Scientist: The binder covers a largely hydrophobic helical face and a neighbouring loop on a zinc ribbon domain-containing protein from Lachnospiraceae.

The target is: MTEKEKIESALMVVEHLEEMLNGQYPGDFQTIRGLLKKQIPMKVEEIHVDEYFCPACGSQSNCGDICLIGDRYCPECGQALYQEN

The starting minibinder, 94 residues long, is: MSEESEEEREDREIIEGLKVLAEAIRPQLRILRRKGLDEEALEELEEALETLEELIEEAEEDPEDEELIYRVLDFAIRILIAFGELIRERRRRS

Computed backbone of the complex, before any changes:
């Protein structure tokens, strides 16, 4: 199961939980869905050799400070990132 | 081998999705904690997530226990609402 497929299954569970609450907390669940989508890796954008930025929020970062799921996470917004060689 | 009921299959899918949900939330908690804001609220959420992970493991070991599954769902809902509210409040402040 790919990381994208795993996150999509979790989003279905979140939708189910929201339906159990009759949509009472739409802002909270929308926020959680946005958080979950950050686990789907996006390719870092390379400006220059060894100079990268996060495509989701635009911050510049070096790779590797935090990696719990996927390759890397943007320290500003939490977006999971990967690199192509 | 016994034929799995539709309810048993649905329960397994829900538990697996909750496991992935917990795994996805944990790194986001770490990122928020590194920013140094809302330390007490984030610590409480981390403790709740640890409890949820334990409940998920128990449900994986006893998937026919429907009352355990309902407790896991209820607990997950509370964590999602608390976490969603924390993030939304931080956005209002910025």
């Amino acid at each position: 199961m790919t990381e994208k497929e795993k996150i999509e299954s979790a989003l279905m569970v979140v939708e189910h939980l929201e339906e159990m609450l009759n949509g009472q907390y739409p802002g909270d669940f929308q926020t959680i869905r946005g958080l979950l989508k950050k686990q789907i890796p996006m390719k870092v954008e390379e400006i220059h050799v060894d100079e990268y930025f996060c495509p989701a929020c635009g911050s510049q970062s070096n790779c590797g400070d935090i990696c719990l799921i996927g390759d890397r996470y943007c320290p500003e917004c939490g977006q999971a990132l990967y690199q192509e060689n | 081998m016994s034929e799995e009921s539709e309810e048993e299959r649905e329960d397994r899918e829900i538990i697996e999705g909750l496991k992935v949900l917990a795994e996805a939330i944990r790194p986001q908690l770490r990122i928020l904690r590194r920013k140094g804001l809302d330390e007490e609220a984030l610590e409480e959420l981390e403790e709740a997530l640890e409890t949820l992970e334990e409940l998920i493991e128990e449900a994986e070991e006893d998937p026919e226990d429907e009352e355990l599954i309902y407790r896991v769902l209820d607990f997950a809902i509370r964590i999602l609402i608390a976490f969603g509210e924390l993030i939304r409040e931080r956005r209002r402040r910025s």

Colleague: Binder helices 1 and 3 lie against that face, and helix 1 also reaches the loop. Every structure and binding effect here is a computed best guess, with nothing measured. Each mutant carries swaps in the template, meaning the best binder so far.

Scientist: Take D11->Y, I31->V and L80->A. D11 has no steady contact, I31 touches target Y73 and G78, and L80 touches target I32. What's the predicted effect?

Colleague: Negative. V31 meets target P75 and G78, and A80 still reaches target I32. Smaller side chains may fill these sites less well.

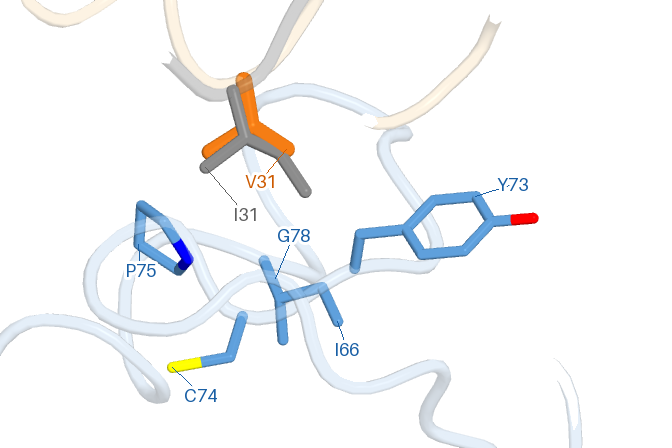
I31->V near target Y73, P75 and G78, with the old side chain gray, the new orange and target residues blue. Dashes in these pictures mark polar contacts in a single prediction; some don't hold up in repeat predictions, and the text doesn't count them.

Scientist: Rank L73->W, I77->V and I81->R against the template. On helix 3, L73 grazes target L17, I77 covers target L17 and L21, and I81 meets target Y25.

Colleague: The template is predicted to bind far more strongly. W73 packs against target L17 and M20, and R81 adds a salt bridge to target D28, but V77 loses target L17. The new contacts probably cannot offset disturbed hydrophobic packing.

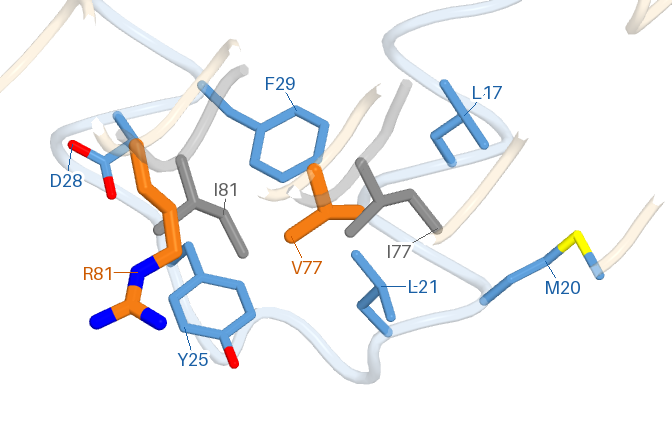
I81->R and I77->V near target L17, L21, Y25 and D28.

Scientist: Is I31->L with L73->W and E85->R better, worse or the same? I31 rests on the target loop, L73 skims target L17, and E85 makes a backbone hydrogen bond to target D28 despite their like charges.

Colleague: Worse, by prediction. R85 forms a salt bridge with target D28, W73 again covers target L17 and M20, and L31 moves to target P75. Altered loop packing or tryptophan's bulk may outweigh the better charge match.

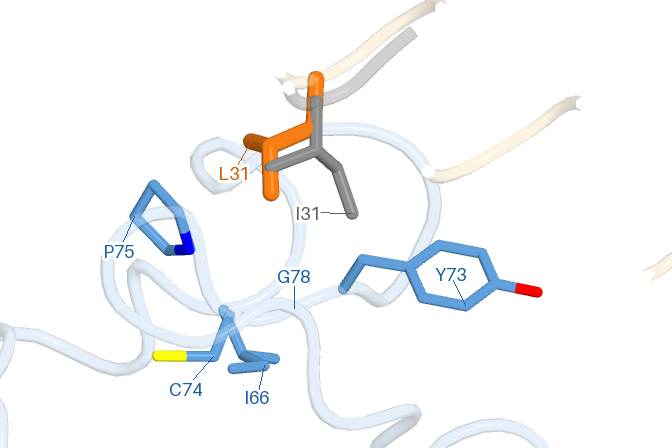
I31->L near target Y73, P75 and G78.

Scientist: Quick check on P27->V, G36->N and Y70->E, where only P27 has steady contacts, with target Q39 and Y73: gain, loss or wash?

Colleague: A predicted gain, and this becomes the template. The pose shifts: V27 sits against target Y73 and G78, binder E23 hydrogen-bonds to that tyrosine, and binder E16 reaches target M1 and K6. Binder Q28 and I31 give up target G78. Removing proline plausibly relaxes helix 1, though no swap is isolated.

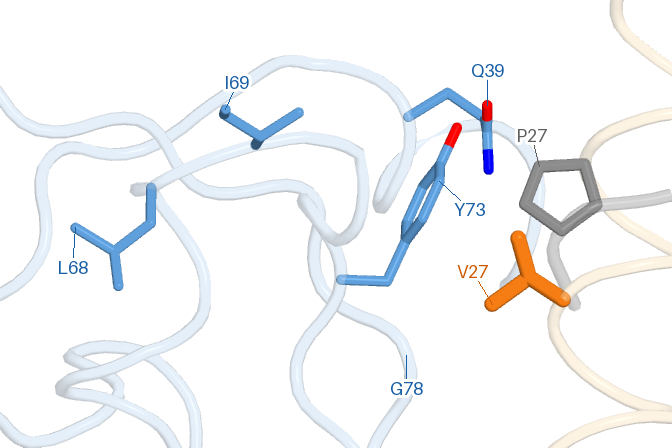
P27->V near target Q39, Y73 and G78.

Scientist: What effect do E13->Y, V20->I and V27->A have? On helix 1, E13 brushes target S9 and M12, V20 touches target K6 and A10, and V27 holds the target loop.

Colleague: Negative, in the prediction. Y13 stays peripheral, I20 keeps valine's partners, and A27 only grazes target Q39 and Y73. Binder E23 loses its hydrogen bond. Alanine may be too small to support the loop.

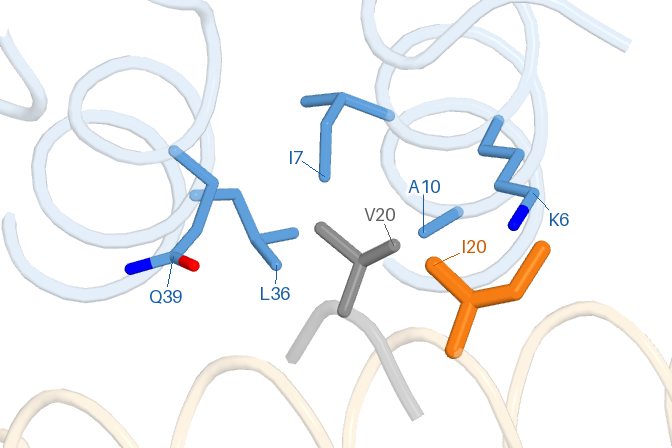
V20->I near target K6 and A10.

Scientist: L37->F and D62->H are in loops and F75->K is on helix 3, all at positions without steady target contact. Which binds more strongly, mutant or template?

Colleague: Neither; their predictions look equivalent, so the template stays. The new residues also lack steady contacts, which probably explains it. A new salt bridge from binder R30 to target D71 brings no evident benefit.

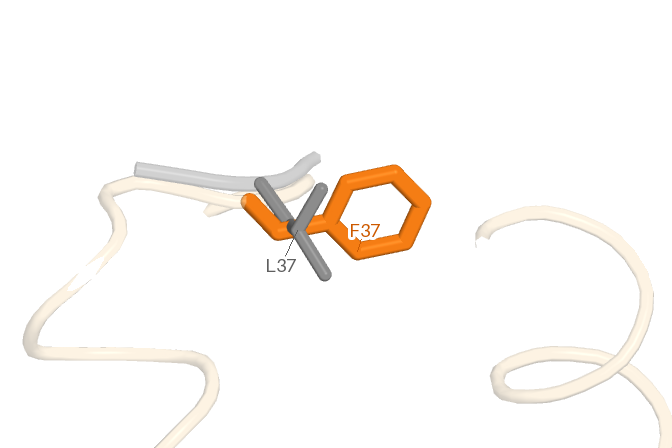
L37->F, with no target residue close enough to draw.

Scientist: Consider V20->A, L21->R and R34->K. The old residues touch target K6 and A10, target V14, and target P75, respectively. Better, worse or the same?

Colleague: Predicted to be far worse, with no reliable pose to read contacts from. My inference is that arginine puts a charge on a hydrophobic patch, while alanine removes nearby packing.

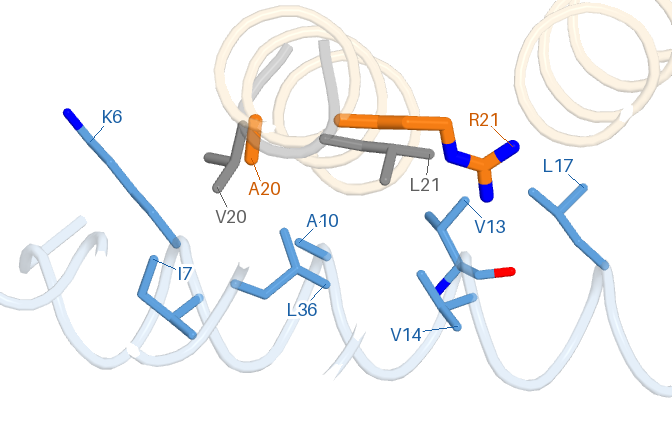
L21->R and V20->A, laid onto the earlier pose near target K6, A10, V14 and L36.

Scientist: Gain, loss or wash for A24->L, I77->W and I81->N? A24 contacts target L35 and Q39, I77 target L17, M20 and L21, and I81 target L21 and Y25.

Colleague: A large predicted loss. L24 meets target I7, L36 and Q39, W77 lies against target L21, Y25 and F29, and N81 merely brushes target D28. Losing hydrophobic cover at binder position 81 is a plausible contributor.

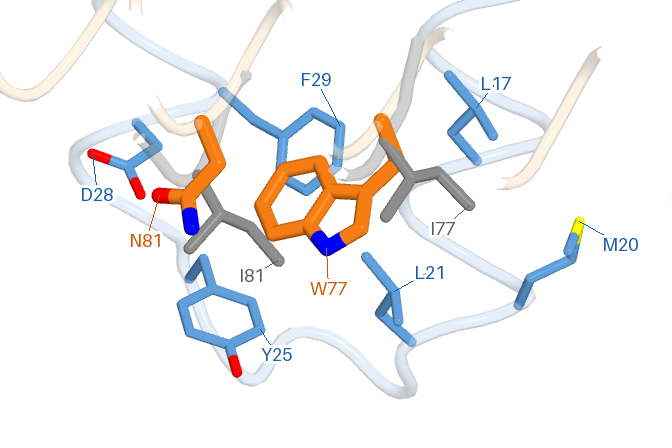
I77->W and I81->N near target L21, Y25, D28 and F29.

Scientist: How do I81->L, R91->A and R92->A affect binding? I81 covers target L21 and Y25, R91 skims target T31, and R92 has no steady partner.

Colleague: Neutral, as modelled; the template stays. L81 keeps both partners, and neither alanine engages the target. Leucine seems to supply the same hydrophobic bulk as isoleucine.

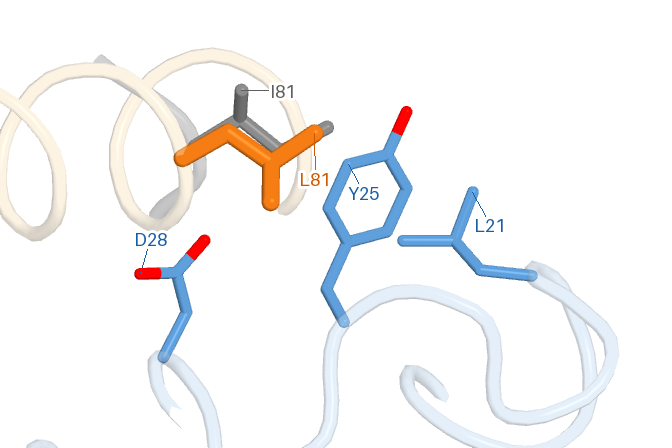
I81->L near target L21, Y25 and D28.

Scientist: How does I25->Y with I31->W and R88->D rank against the template? Binder I25 grazes target I32, I31 now lies along target P75, E76 and C77, and R88 pairs with target D28.

Colleague: The template is expected to be much stronger, and the mutant has no dependable pose. The aromatics could crowd the interface, and aspartate could turn attraction to target D28 into repulsion.

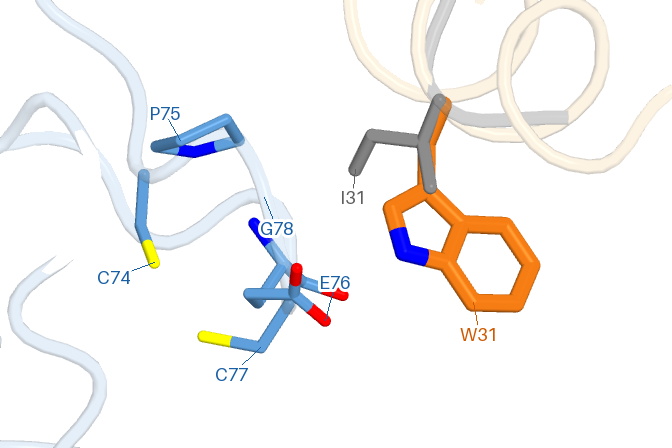
I31->W, laid onto the earlier pose near target P75, E76 and C77.

Scientist: Is the mutant with E13->L, A24->L and R30->Y better, worse or the same? E13 skims target S9 and M12, A24 meets target L35 and Q39, and R30 brushes target Y73.

Colleague: About the same in prediction, so it isn't kept. L13 reaches target M1, L24 target L35 and L36, and Y30 target I69. Lost packing at binder V27, R34 and L80 may cancel those additions. Leucine can evidently fit at position 24, which points suspicion toward its earlier companions, W77 and N81.

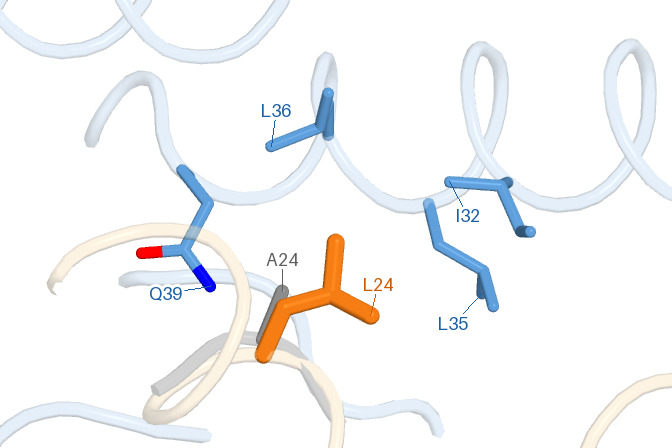
A24->L near target L35, L36 and Q39.

Scientist: Now E43->R, I77->K and L80->V. E43, on helix 2, has no steady contact, I77 covers target L17, M20 and L21, and L80 touches target F29 and I32. Gain, loss or wash?

Colleague: A computed gain, and all three enter the template. R43 stays off the interface, K77 retains target M20 and L21, V80 keeps both partners, and binder L73 picks up target H16. Lysine's carbon chain may preserve packing while its charge stays in water, but the contacts don't clearly explain the gain.

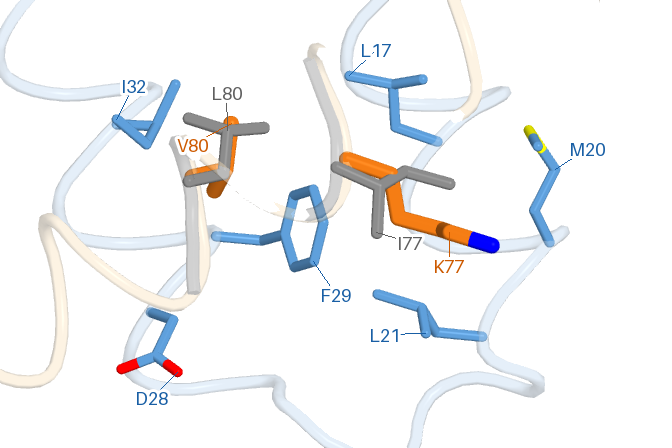
I77->K and L80->V near target M20, L21, F29 and I32.

Scientist: What's the effect of E10->L, E13->L and G84->F? E10 has no steady partner, E13 brushes target S9 and M12, and G84 just reaches target D28.

Colleague: Predicted neutral, leaving the template unchanged. L10 finds target M12, L13 target M1, and F84 target Y25, D28, F29 and I32. Meanwhile binder L21, I25 and Q28 lose contacts, so the mutant may simply trade one patch for another.

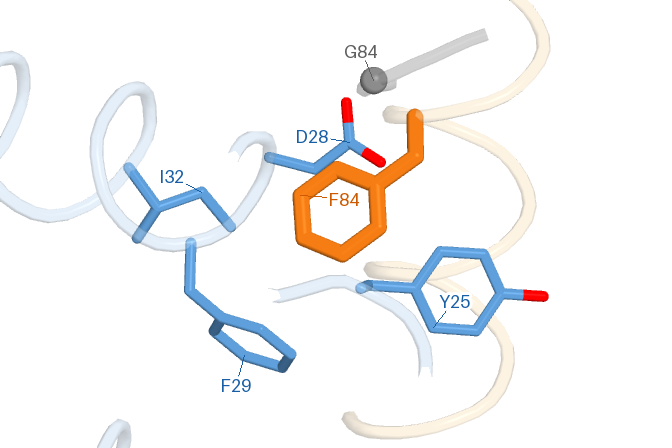
G84->F near target Y25, D28, F29 and I32.

Scientist: Rank A24->T, V27->W and I81->S against the template. A24 touches target L35 and Q39, V27 target Y73 and G78, and I81 target L21, Y25 and D28.

Colleague: The template's predicted binding is far stronger. T24 adds a hydrogen bond to target Q39, but W27 loses target G78, S81 makes only glancing contact, and binder E23 and Q28 lose their hydrogen bonds to the loop. Tryptophan may be too bulky and serine too small and polar.

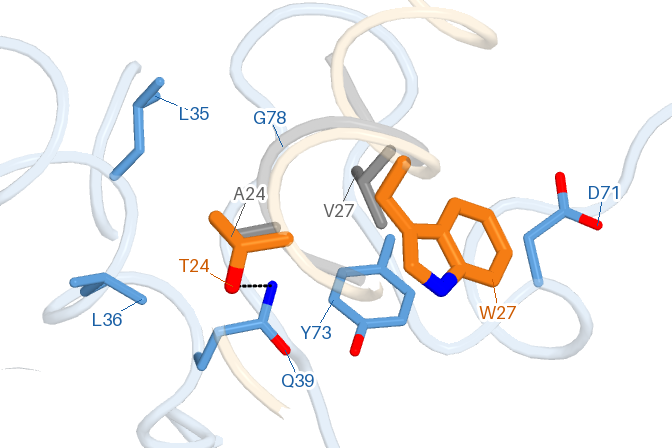
A24->T and V27->W near target L35, Q39, Y73 and G78.

Scientist: Are E13->L, V20->T and S94->Q together better, worse or the same? E13 skims target S9 and M12, V20 meets target K6 and A10, and terminal S94 has no steady contact.

Colleague: About the same, as computed, so the template stands. T20 keeps both partners, probably because threonine is shaped like valine. L13 makes only light contact, and Q94 has no steady partner.

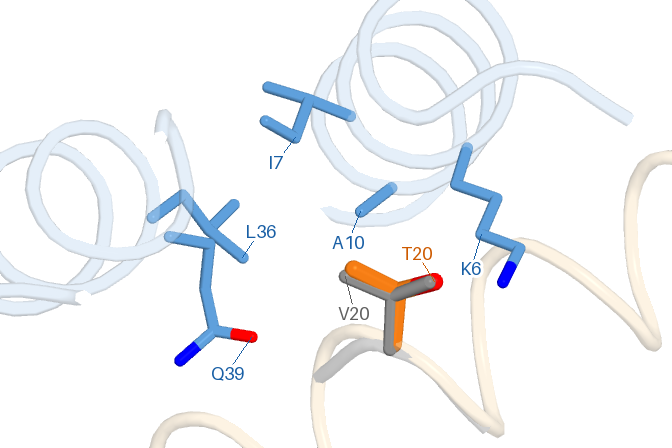
V20->T near target K6 and A10.

Scientist: Quick check on V27->Y, D74->Y and F83->L. V27 rests on target Y73 and G78, D74 grazes target M20, and F83 covers target I32 and L35. Gain, loss or wash?

Colleague: A large predicted loss. Y27 keeps valine's partners, but binder E23 loses its hydrogen bond. Y74 remains marginal, and L83 hardly reaches target I32 and L35. Crowding at the loop and thinner packing under helix 3 could both contribute.

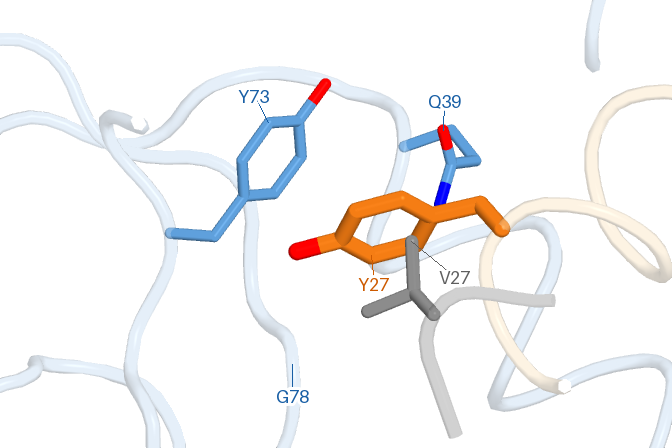
V27->Y near target Q39, Y73 and G78.

Scientist: Which design is best overall?

Colleague: The one carrying P27->V, G36->N, Y70->E, E43->R, I77->K and L80->V. It is predicted to bind better than the start, with a confidently modelled interface.

Its sequence is: MSEESEEEREDREIIEGLKVLAEAIRVQLRILRRKNLDEEALRELEEALETLEELIEEAEEDPEDEELIERVLDFAKRIVIAFGELIRERRRRS

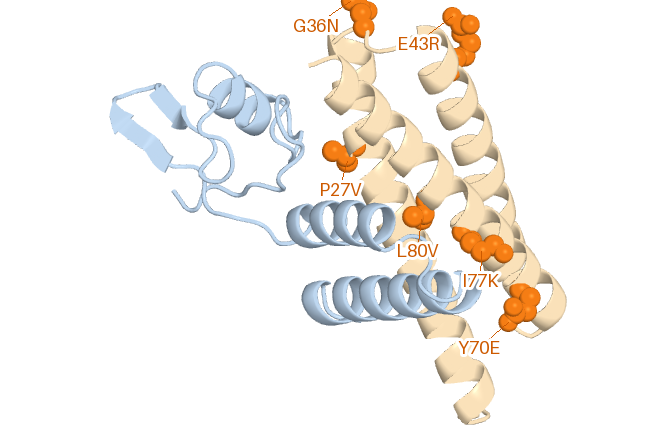
The final complex, with the target pale blue, the binder pale orange and side chains that differ from the start as orange spheres.

Scientist: So what does this target want from a binder?

Colleague: The predictions favor closely fitted hydrophobic side chains on two helices, although grouped swaps leave each position's role an inference. On binder helix 1, that means L18 and L21 against the target's helical face, valine or threonine at 20, and V27 and I31 against the loop. Polar contacts border them: binder E23 with target Y73, Q28 with the target backbone, and R34 and K35 with target E76.

On binder helix 3, they favor isoleucine or leucine at 81, phenylalanine at 83, lysine at 77 together with valine at 80, and R88 opposite target D28. They argue against aromatics or alanine at binder position 27, polar residues at 81, reshaping 31, a charge at 21 and an acid at 88. Extra contacts around the edges bring no predicted benefit when existing packing is lost in exchange.